Designing an antibody against a winged helix-turn-helix protein

A tryptophan on a helix sits at the middle of the site considered here, with a histidine, an arginine and a tyrosine nearby. The target is a winged helix-turn-helix domain-containing protein from Cellvibrionales, and the binder is an antibody Fv. The structures and binding effects described may be plausible, but all are computed and none is measured.

Target sequence: MKKATPKSSQLHTTNSTASSDQRQRLLIALRRVGNEGLTTIQIREQLDIMMPAARVHELRWNYGYNIQAIPAHDRNAQGNRHTCKRYVLFSGQWDKVRRAA

Starting antibody: VH: EVQLVQSGAEVKKPGESLKISCKGSGYTFNVLSVGWVRQMPGKGLEWMGIIFFKNSVKRYSPSFQGQVTISADKSITTAYLQWSSLKASDTAMYYCARNGGKNKPGALDLWGQGTLVTVSS VL: DIVMTQTPLSSPVTLGQPASISCRSSQSLDDEDGETFISWLQQRPGQPPRLLIYEVSKRASGVPDRFSGSGAGTDFTLKISRVEAEDVGVYYCMQIDDEYITFGGGTKVEIK

Folding the sequences together gives this model.
């Protein structure tokens, strides 16, 4: 991880919240990975988002993003397997056909 | 603070078209989307669909897809529900509701007063 | 797809006594974060619906603390600890999944 200079002077002028920052990180990452998507575990561990389903719910219902979920399994950093979801962002209008992909 | 104000009651005949409206007034910054809910006389609530103002994305309940058109004009924070050809079975109260505030995504936390639509011969 | 079944259909109660309304879903509503997106609405006679409870147990602004929600999985409950005259109306549970909102059939609370 690259060490970054703190932006303490800019924090006083920014009205962002932790949830708003998390939604932005999630969207950027989902766009980057495309149809591969991200699992719940990847979102928690790679994006530092403790509540992935809550952020997805907000993106769907406040902002209209077409994020679909597929049942999945993944291992956390300790190697433990968890039943979870794989989230995929699709462009455009919501469509049942995209869920099958 | 913020209100959703719906257009007035309508009395129509089968086959006629209709477009009803739901306008946000007051502090509308947090009205990001509007959903439509039908309540037939003496019956419960049925979710019809939603439109998001920022991107004009729509989502319909399967029961209502192809039956109505949801649209919006974000410059005046107004959503619309439209029929091209009304049926007597469209007689109902129609509510609009804000689909989520900042902290309540998907919860219908602000409701319009309702628009009664009566379709009879 | 998700069916919400409410019981009872009608709940006549004596003023000041408790009321309890059950809502059951056809499949679990819990997500992997442990969050559940179920709400309760109140519709007084002649009025639009009003949000009472969201996310199982969180009261909406202005809702008295005599209203409480609980549950998990498929079973959810709205309780009114001491029914008042203004609580007469129809109560609906409401689930919010990734595609649709679905309502229960409603429970009428009335004073006997």
């Amino acid at each position: 991880m690259k060490k970054a200079t703190p932006k303490s002077s800019q924090l006083h002028t920014t009205n962002s919240t932790a949830s708003s920052d998390q939604r932005q990180r999630l969207l950027i990452a989902l766009r980057r990975v495309g149809n591969e998507g991200l699992t719940t575990i990847q979102i928690r561990e790679q994006l530092d988002i403790m509540m992935p389903a809550a952020r997805v719910h907000e993106l769907r219902w406040n902002y209209g993003y077409n994020i679909q979920a597929i049942p999945a399994h993944d291992r956390n950093a300790q190697g433990n397997r968890h039943t979870c979801k794989r989230y995929v962002l699709f462009s455009g209008q919501w469509d049942k056909v995209r869920r099958a992909a | 603070e913020v209100q959703l104000v719906q257009s007035g009651a309508e009395v129509k005949k089968p086959g006629e078209s209709l477009k009803i409206s739901c306008k946000g007034s007051g502090y509308t910054f947090n009205v990001l989307s509007v959903g439509w809910v039908r309540q037939m006389p003496g019956k419960g609530l049925e979710w019809m669909g939603i439109i998001f103002f920022k991107n004009s994305v729509k989502r319909y309940s399967p029961s209502f897809q192809g039956q109505v058109t949801i649209s919006a004009d974000k410059s005046i924070t107004t959503a619309y529900l439209q029929w091209s050809s009304l049926k007597a079975s469209d007689t109902a109260m129609y509510y609009c509701a804000r689909n989520g505030g900042k902290n309540k995504p998907g919860a219908l936390d602000l409701w319009g007063q309702g628009t009664l639509v009566t379709v009879s011969s | 797809d998700i069916v919400m079944t409410q019981t009872p259909l009608s709940s006549p109660v004596t003023l000041g006594q408790p009321a309890s309304i059950s809502c059951r879903s056809s499949q679990s509503l819990d997500d992997e974060d442990g969050e559940t997106f179920i709400s309760w609405l109140q519709q007084r006679p002649g009025q639009p619906p009003r949000l009472l409870i969201y996310e199982v147990s969180k009261r909406a602004s202005g809702v008295p603390d005599r209203f409480s929600g609980s549950g998990a999985g498929t079973d959810f409950t709205l309780k009114i600890s001491r029914v008042e005259a203004e609580d007469v109306g129809v109560y609906y549970c409401m689930q919010i999944d990734d595609e649709y909102i679905t309502f229960g059939g409603g429970t009428k609370v009335e004073i006997k």

Antibody residues are marked VH (heavy chain) or VL (light chain), and unmarked residues belong to the target. Numbering runs sequentially along each chain and follows no antibody scheme. In the starting model, both chains surround the tryptophan, W61, while CDR-L1 reaches toward T40, R44 and A53. Each variant is compared with the parent sequence, meaning the best design up to that point.

What happens with VH G100→T in CDR-H3 and VL E32→L in CDR-L1?

Prediction: The variant ranks lower and is dropped. VL E32 hydrogen-bonds to T40 and Y87, whereas leucine can only lie against T40, I41, H82 and C84. Its neighbour VL D33 also loses a salt bridge to R44, and the new threonine finds no lasting partner. Polar contacts gained elsewhere apparently do not compensate, though neither mutation can be blamed alone.

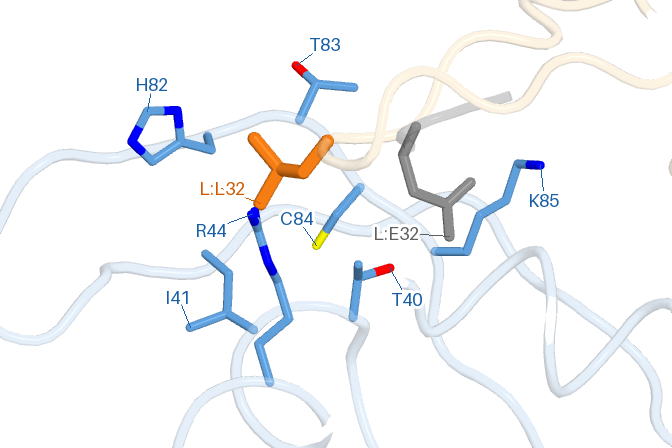
VL E32→L near T40, I41, H82 and C84, with the old side chain gray, the new one orange and target residues blue. Each close-up shows one of several predicted models, with close polar atoms joined by dashes; only those that persist from model to model count as bonds in the text.

How does CDR-H3 respond to VH G101→D with VH P105→A?

Prediction: The two designs come out about level, and the parent sequence stays. Alanine keeps the proline's backbone hydrogen bond to H57 and rests against E58 and W61 instead of H57 and E58. Aspartate only grazes N62, to which the glycine backbone was hydrogen-bonded.

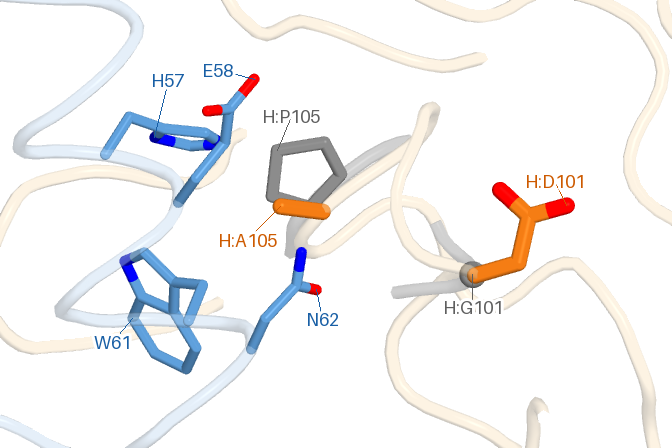
VH P105→A and VH G101→D beside H57, E58, W61 and N62.

What does VH K58→Y do in CDR-H2?

Prediction: Binding is predicted to be essentially unchanged, so lysine remains. The hydrogen bond to Q93 comes from this position's backbone and survives the swap. The ring adds contact with Q93, but VH L32 and VH N55 lose their hold on Y63, so gains and losses may cancel.

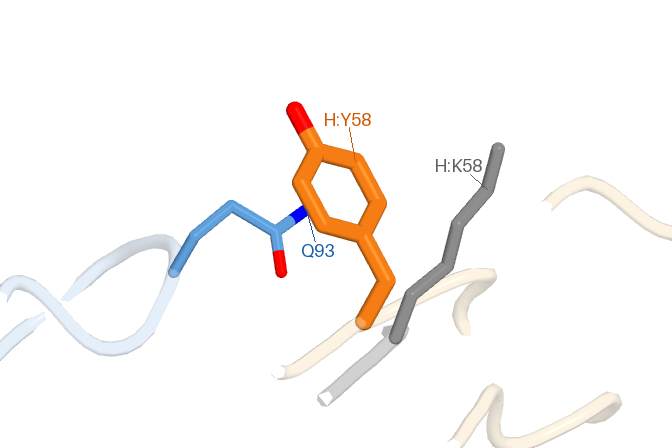
VH K58→Y next to Q93.

What follows from VH N99→V in CDR-H3 with VL F37→Y in CDR-L1?

Prediction: The pair is predicted to boost binding, and both mutations enter the parent sequence. Valine meets W61 as asparagine did, and tyrosine meets H57 as phenylalanine did. A nonpolar side chain may suit the tryptophan ring better than an amide, but the two effects cannot be separated. The gain comes even though VH W47 loses contact with W61 and VL E99 loses its salt bridge to the target's R99.

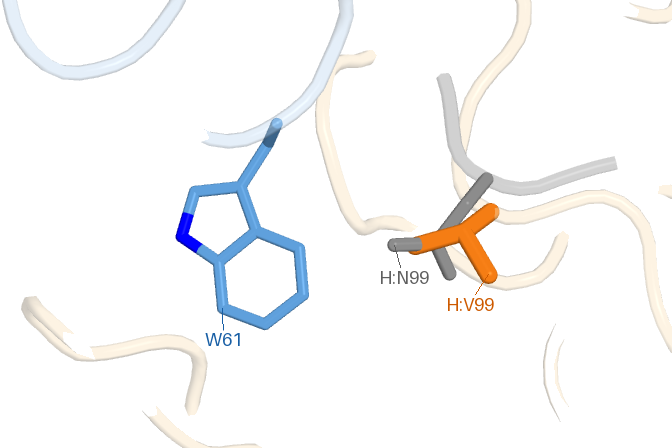
VH N99→V beside W61.

What is the effect of VL D31→N in CDR-L1?

Prediction: This variant comes out ahead and becomes the parent sequence. Both side chains rest against A53, so the contacts do not explain the gain. Asparagine keeps the shape of aspartate without its charge, which may ease repulsion in a loop that also holds VL D30, VL E32, VL D33 and VL E35.

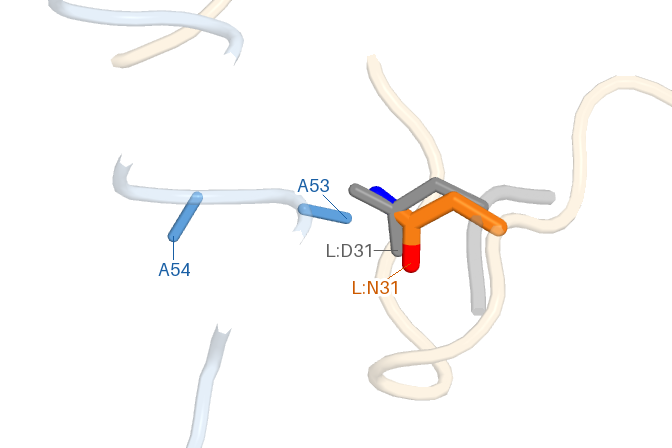
VL D31→N near A53 and A54.

How do VL D97→T and VL I101→M fare together in CDR-L3?

Prediction: They are predicted to diminish binding, and neither is kept. The backbone of VL D97 hydrogen-bonds to W61, while threonine loses that bond and merely brushes R60. Methionine touches W61 as isoleucine did. The missing bond is a plausible cost, since a side chain can influence where its own backbone lies, but methionine may contribute too.

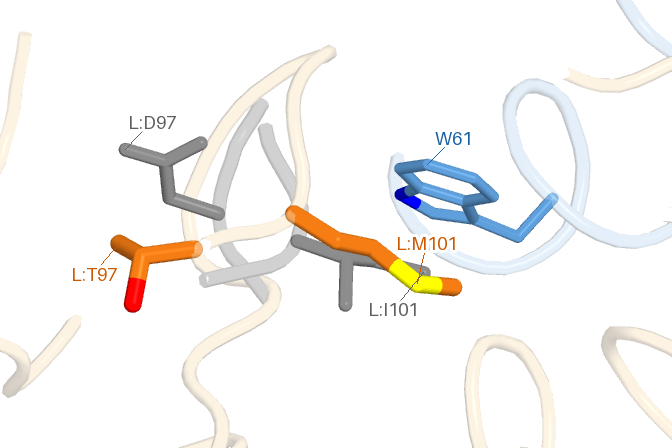
VL D97→T and VL I101→M around W61.

What about VH F52→H in CDR-H2 with VH G101→D in CDR-H3?

Prediction: The variant ranks far lower and is set aside. VH F52 lies across the whole stretch from R60 to G64. Histidine forms hydrogen bonds to the backbone of R60 and G64 but covers less of that surface, while the aspartate's backbone bonds to N62. Because the same aspartate was tolerated in an earlier pair, losing the larger, nonpolar ring is the likelier cause.

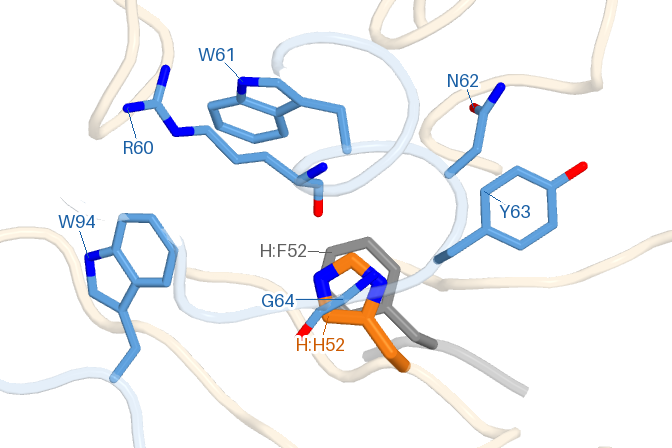
VH F52→H against R60, W61, N62, Y63 and G64.

What comes of VL D33→I in CDR-L1 with VL Y100→F in CDR-L3?

Prediction: This design is predicted to bind much worse, and the parent sequence stands. VL D33 forms a salt bridge with R44 and accepts hydrogen bonds from the backbone of A53 and A54. Those residues lie at the start of a helix, where free amide groups welcome a carboxylate. Isoleucine can do neither job and simply touches A53. Phenylalanine, like tyrosine, hardly reaches W61, although its missing hydroxyl could also matter.

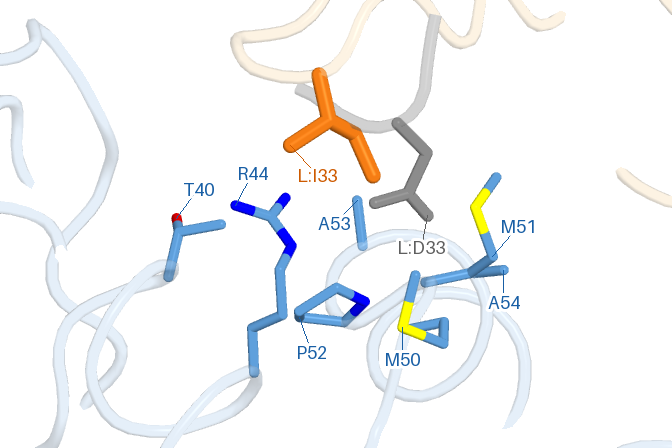
VL D33→I near R44, M51, A53 and A54.

What does VH G100→Q do in CDR-H3?

Prediction: It comes out behind, so glycine stays. Glycine has only a glancing contact with N62, and glutamine does little more than skim H57 and N62. Nearby, VH K102 now touches E58 but also approaches the positively charged R23. That repulsion, or the loss of glycine's backbone freedom, may account for the decline.

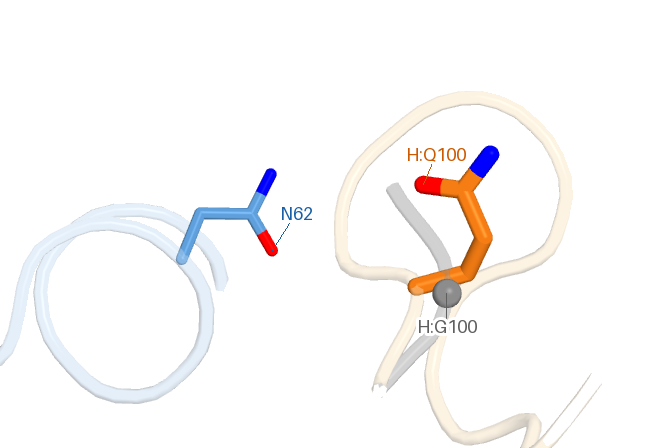
VH G100→Q next to N62.

How does VL I96→M in CDR-L3 compare?

Prediction: It ranks about the same and is not adopted. Methionine sits against H57 and W61 just as isoleucine does, and its backbone adds a hydrogen bond to H57. In exchange, VL D97 loses its bond to W61 and VL D98 fits less closely against R60, which looks like an even trade.

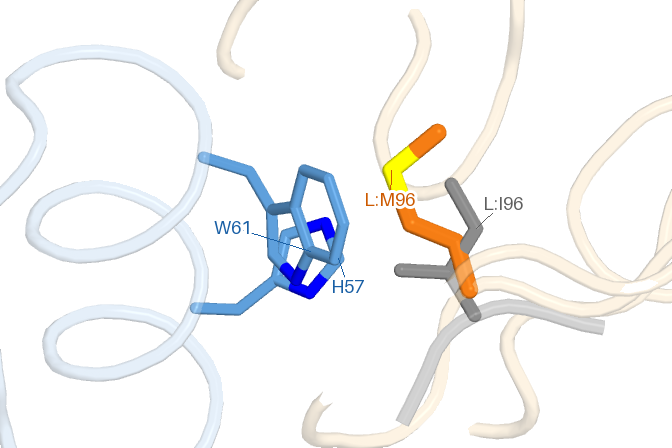
VL I96→M beside H57 and W61.

What happens with VL Y100→P in CDR-L3?

Prediction: The mutation is predicted to diminish binding sharply, and tyrosine is retained. Tyrosine scarcely meets W61 and proline has no stable target contact, so the cause is probably indirect. VL D97 loses its hydrogen bond to W61, and VL E32 loses contacts with K85 and Y87. The tyrosine may support the light-chain loops in a way that proline, with its constrained backbone, cannot.

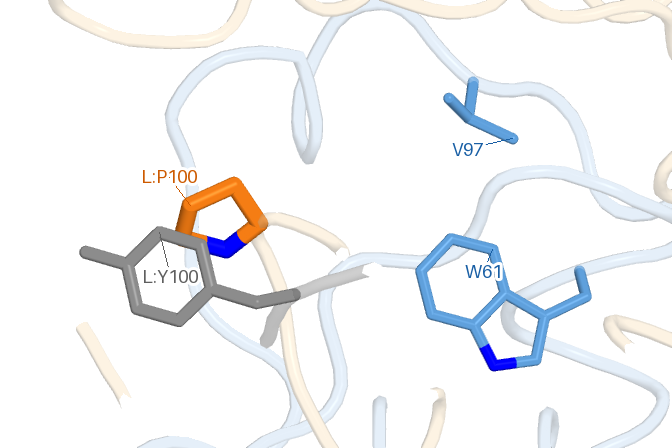
VL Y100→P near W61 and V97.

And if VL D97→L accompanies VL Y100→P in that loop?

Prediction: The variant falls far behind and is discarded. The model cannot place the antibody on the target with confidence, so the fate of the bond between VL D97 and W61 is unknown. Proline alone already brings a large drop, leaving the leucine's part unclear.

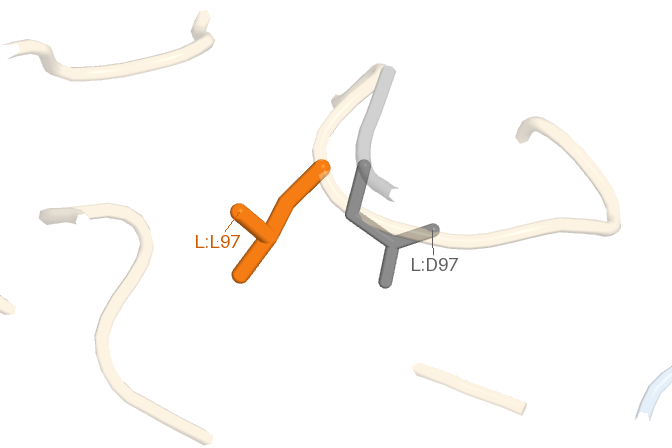
VL D97→L with the variant laid onto the parent sequence's pose, where no target residue is close enough to be drawn.

What is the result of VL E32→W in CDR-L1 with VL Y100→V in CDR-L3?

Prediction: The pair ranks much lower, leaving the parent sequence as it is. VL E32 fits among T40, K85 and Y87 and hydrogen-bonds to R44 and Y87. The bulky tryptophan only skims R44 and T83, and VL D33 loses its bond to A54. Valine remains marginal to W61 but may remove support that tyrosine gave the loops, so either mutation could be responsible.

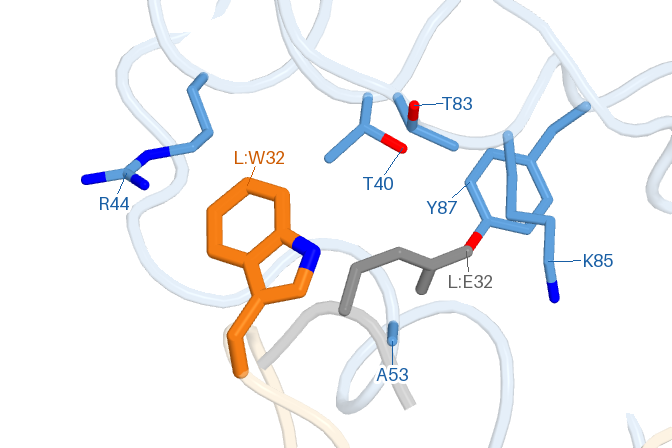
VL E32→W among T40, R44, T83, K85 and Y87.

How do VL E99→S and VL I101→L affect CDR-L3?

Prediction: The variant is predicted to bind better, and both mutations are carried forward. Glutamate was only brushing W61 and R98, and serine is similarly loose against W61 and W94. Leucine touches W61 less than isoleucine did. These contacts offer no clear explanation, though shedding a charge with no firm partner or improving the loop's internal fit might help.

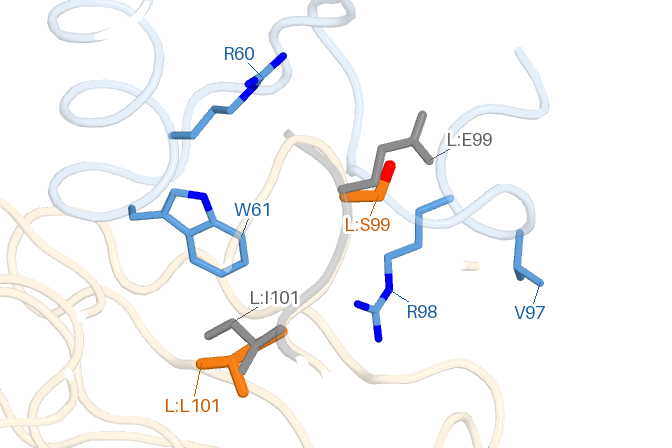
VL E99→S and VL I101→L near R60, W61, V97 and R98.

What about VH R59→Y in CDR-H2 with VL D33→L in CDR-L1?

Prediction: This combination comes out behind and is not kept. Tyrosine preserves the arginine's contact with W94 and adds a hydrogen bond to the G64 backbone. Leucine leans on R44 but gives up the salt bridge and the bonds to A53 and A54. As with isoleucine at this position, losing the carboxylate is a likely cost, although again it is not the only change.

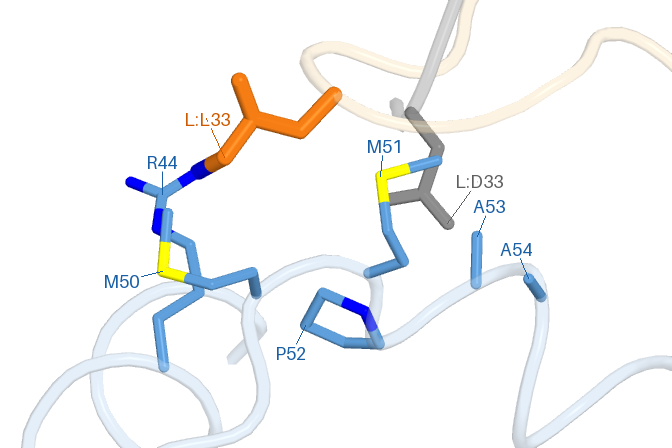
VL D33→L near R44, M51, A53 and A54.

What does VH L32→S do in CDR-H1?

Prediction: It is predicted to diminish binding greatly, so leucine stays. Leucine lies against N62 and Y63, while the small, polar serine hardly reaches N62. CDR-H3 is affected too, as VH G101 loses its hydrogen bond to N62 and VH P105 loses contact with E58 and W61. The leucine's bulk may help seat both loops on the helix.

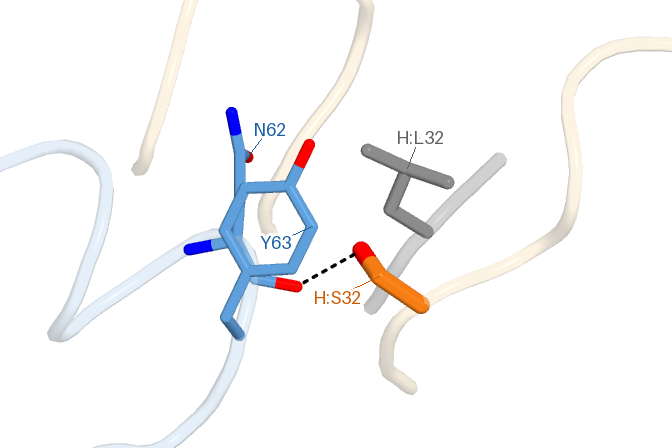
VH L32→S beside N62 and Y63.

How does VH L32→P fare at the same position?

Prediction: It ranks far below the parent sequence and is dropped. Proline loses Y63, only grazes N62 and costs the same CDR-H3 contacts as serine. Since proline is nonpolar, the two results suggest that this position needs leucine's reach and shape, and that hydrophobicity alone is insufficient.

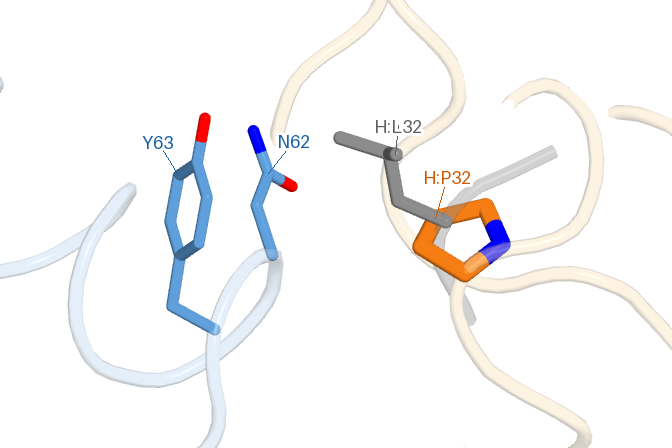
VH L32→P beside N62 and Y63.

The best design overall carries VH N99→V, VL D31→N, VL F37→Y, VL E99→S and VL I101→L. It is predicted to bind far better than the starting antibody, and its interface is modelled with confidence.

Final antibody: VH: EVQLVQSGAEVKKPGESLKISCKGSGYTFNVLSVGWVRQMPGKGLEWMGIIFFKNSVKRYSPSFQGQVTISADKSITTAYLQWSSLKASDTAMYYCARVGGKNKPGALDLWGQGTLVTVSS VL: DIVMTQTPLSSPVTLGQPASISCRSSQSLDNEDGETYISWLQQRPGQPPRLLIYEVSKRASGVPDRFSGSGAGTDFTLKISRVEAEDVGVYYCMQIDDSYLTFGGGTKVEIK

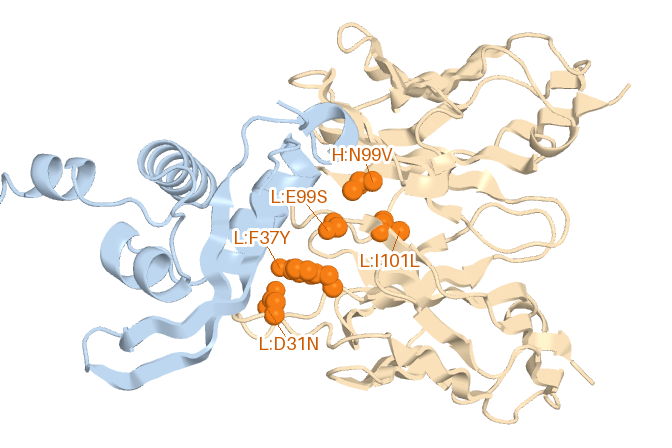
The final complex, with the target pale blue, the antibody pale orange and side chains that differ from the start as orange spheres.

For this target, the predictions favor a largely nonpolar cradle around W61 and its helix. VH I50, VH V99, VH P105 and VL I96 surround the tryptophan, with methionine tolerated in place of VL I96. The cradle extends through a nonpolar aromatic ring at VH F52 across R60 to G64, a full-length aliphatic side chain at VH L32 against N62 and Y63, and a ring at VL Y37 against H57.

Around that core, the predictions favor acidic side chains with definite partners: VL D33 at R44 and the start of the helix, VL E32 at T40 and K85, and VL D98 at R60. Where an acid has no firm partner, a small neutral residue appears suitable, as with VL N31 and VL S99. They also favor keeping VH G100, VL D97 and VL Y100, which may shape the loops. The changes to avoid are shrinking VH L32 or putting proline at VL Y100 and, on the evidence of paired mutations, making VH F52 polar or giving VL E32 or VL D33 a hydrophobic side chain.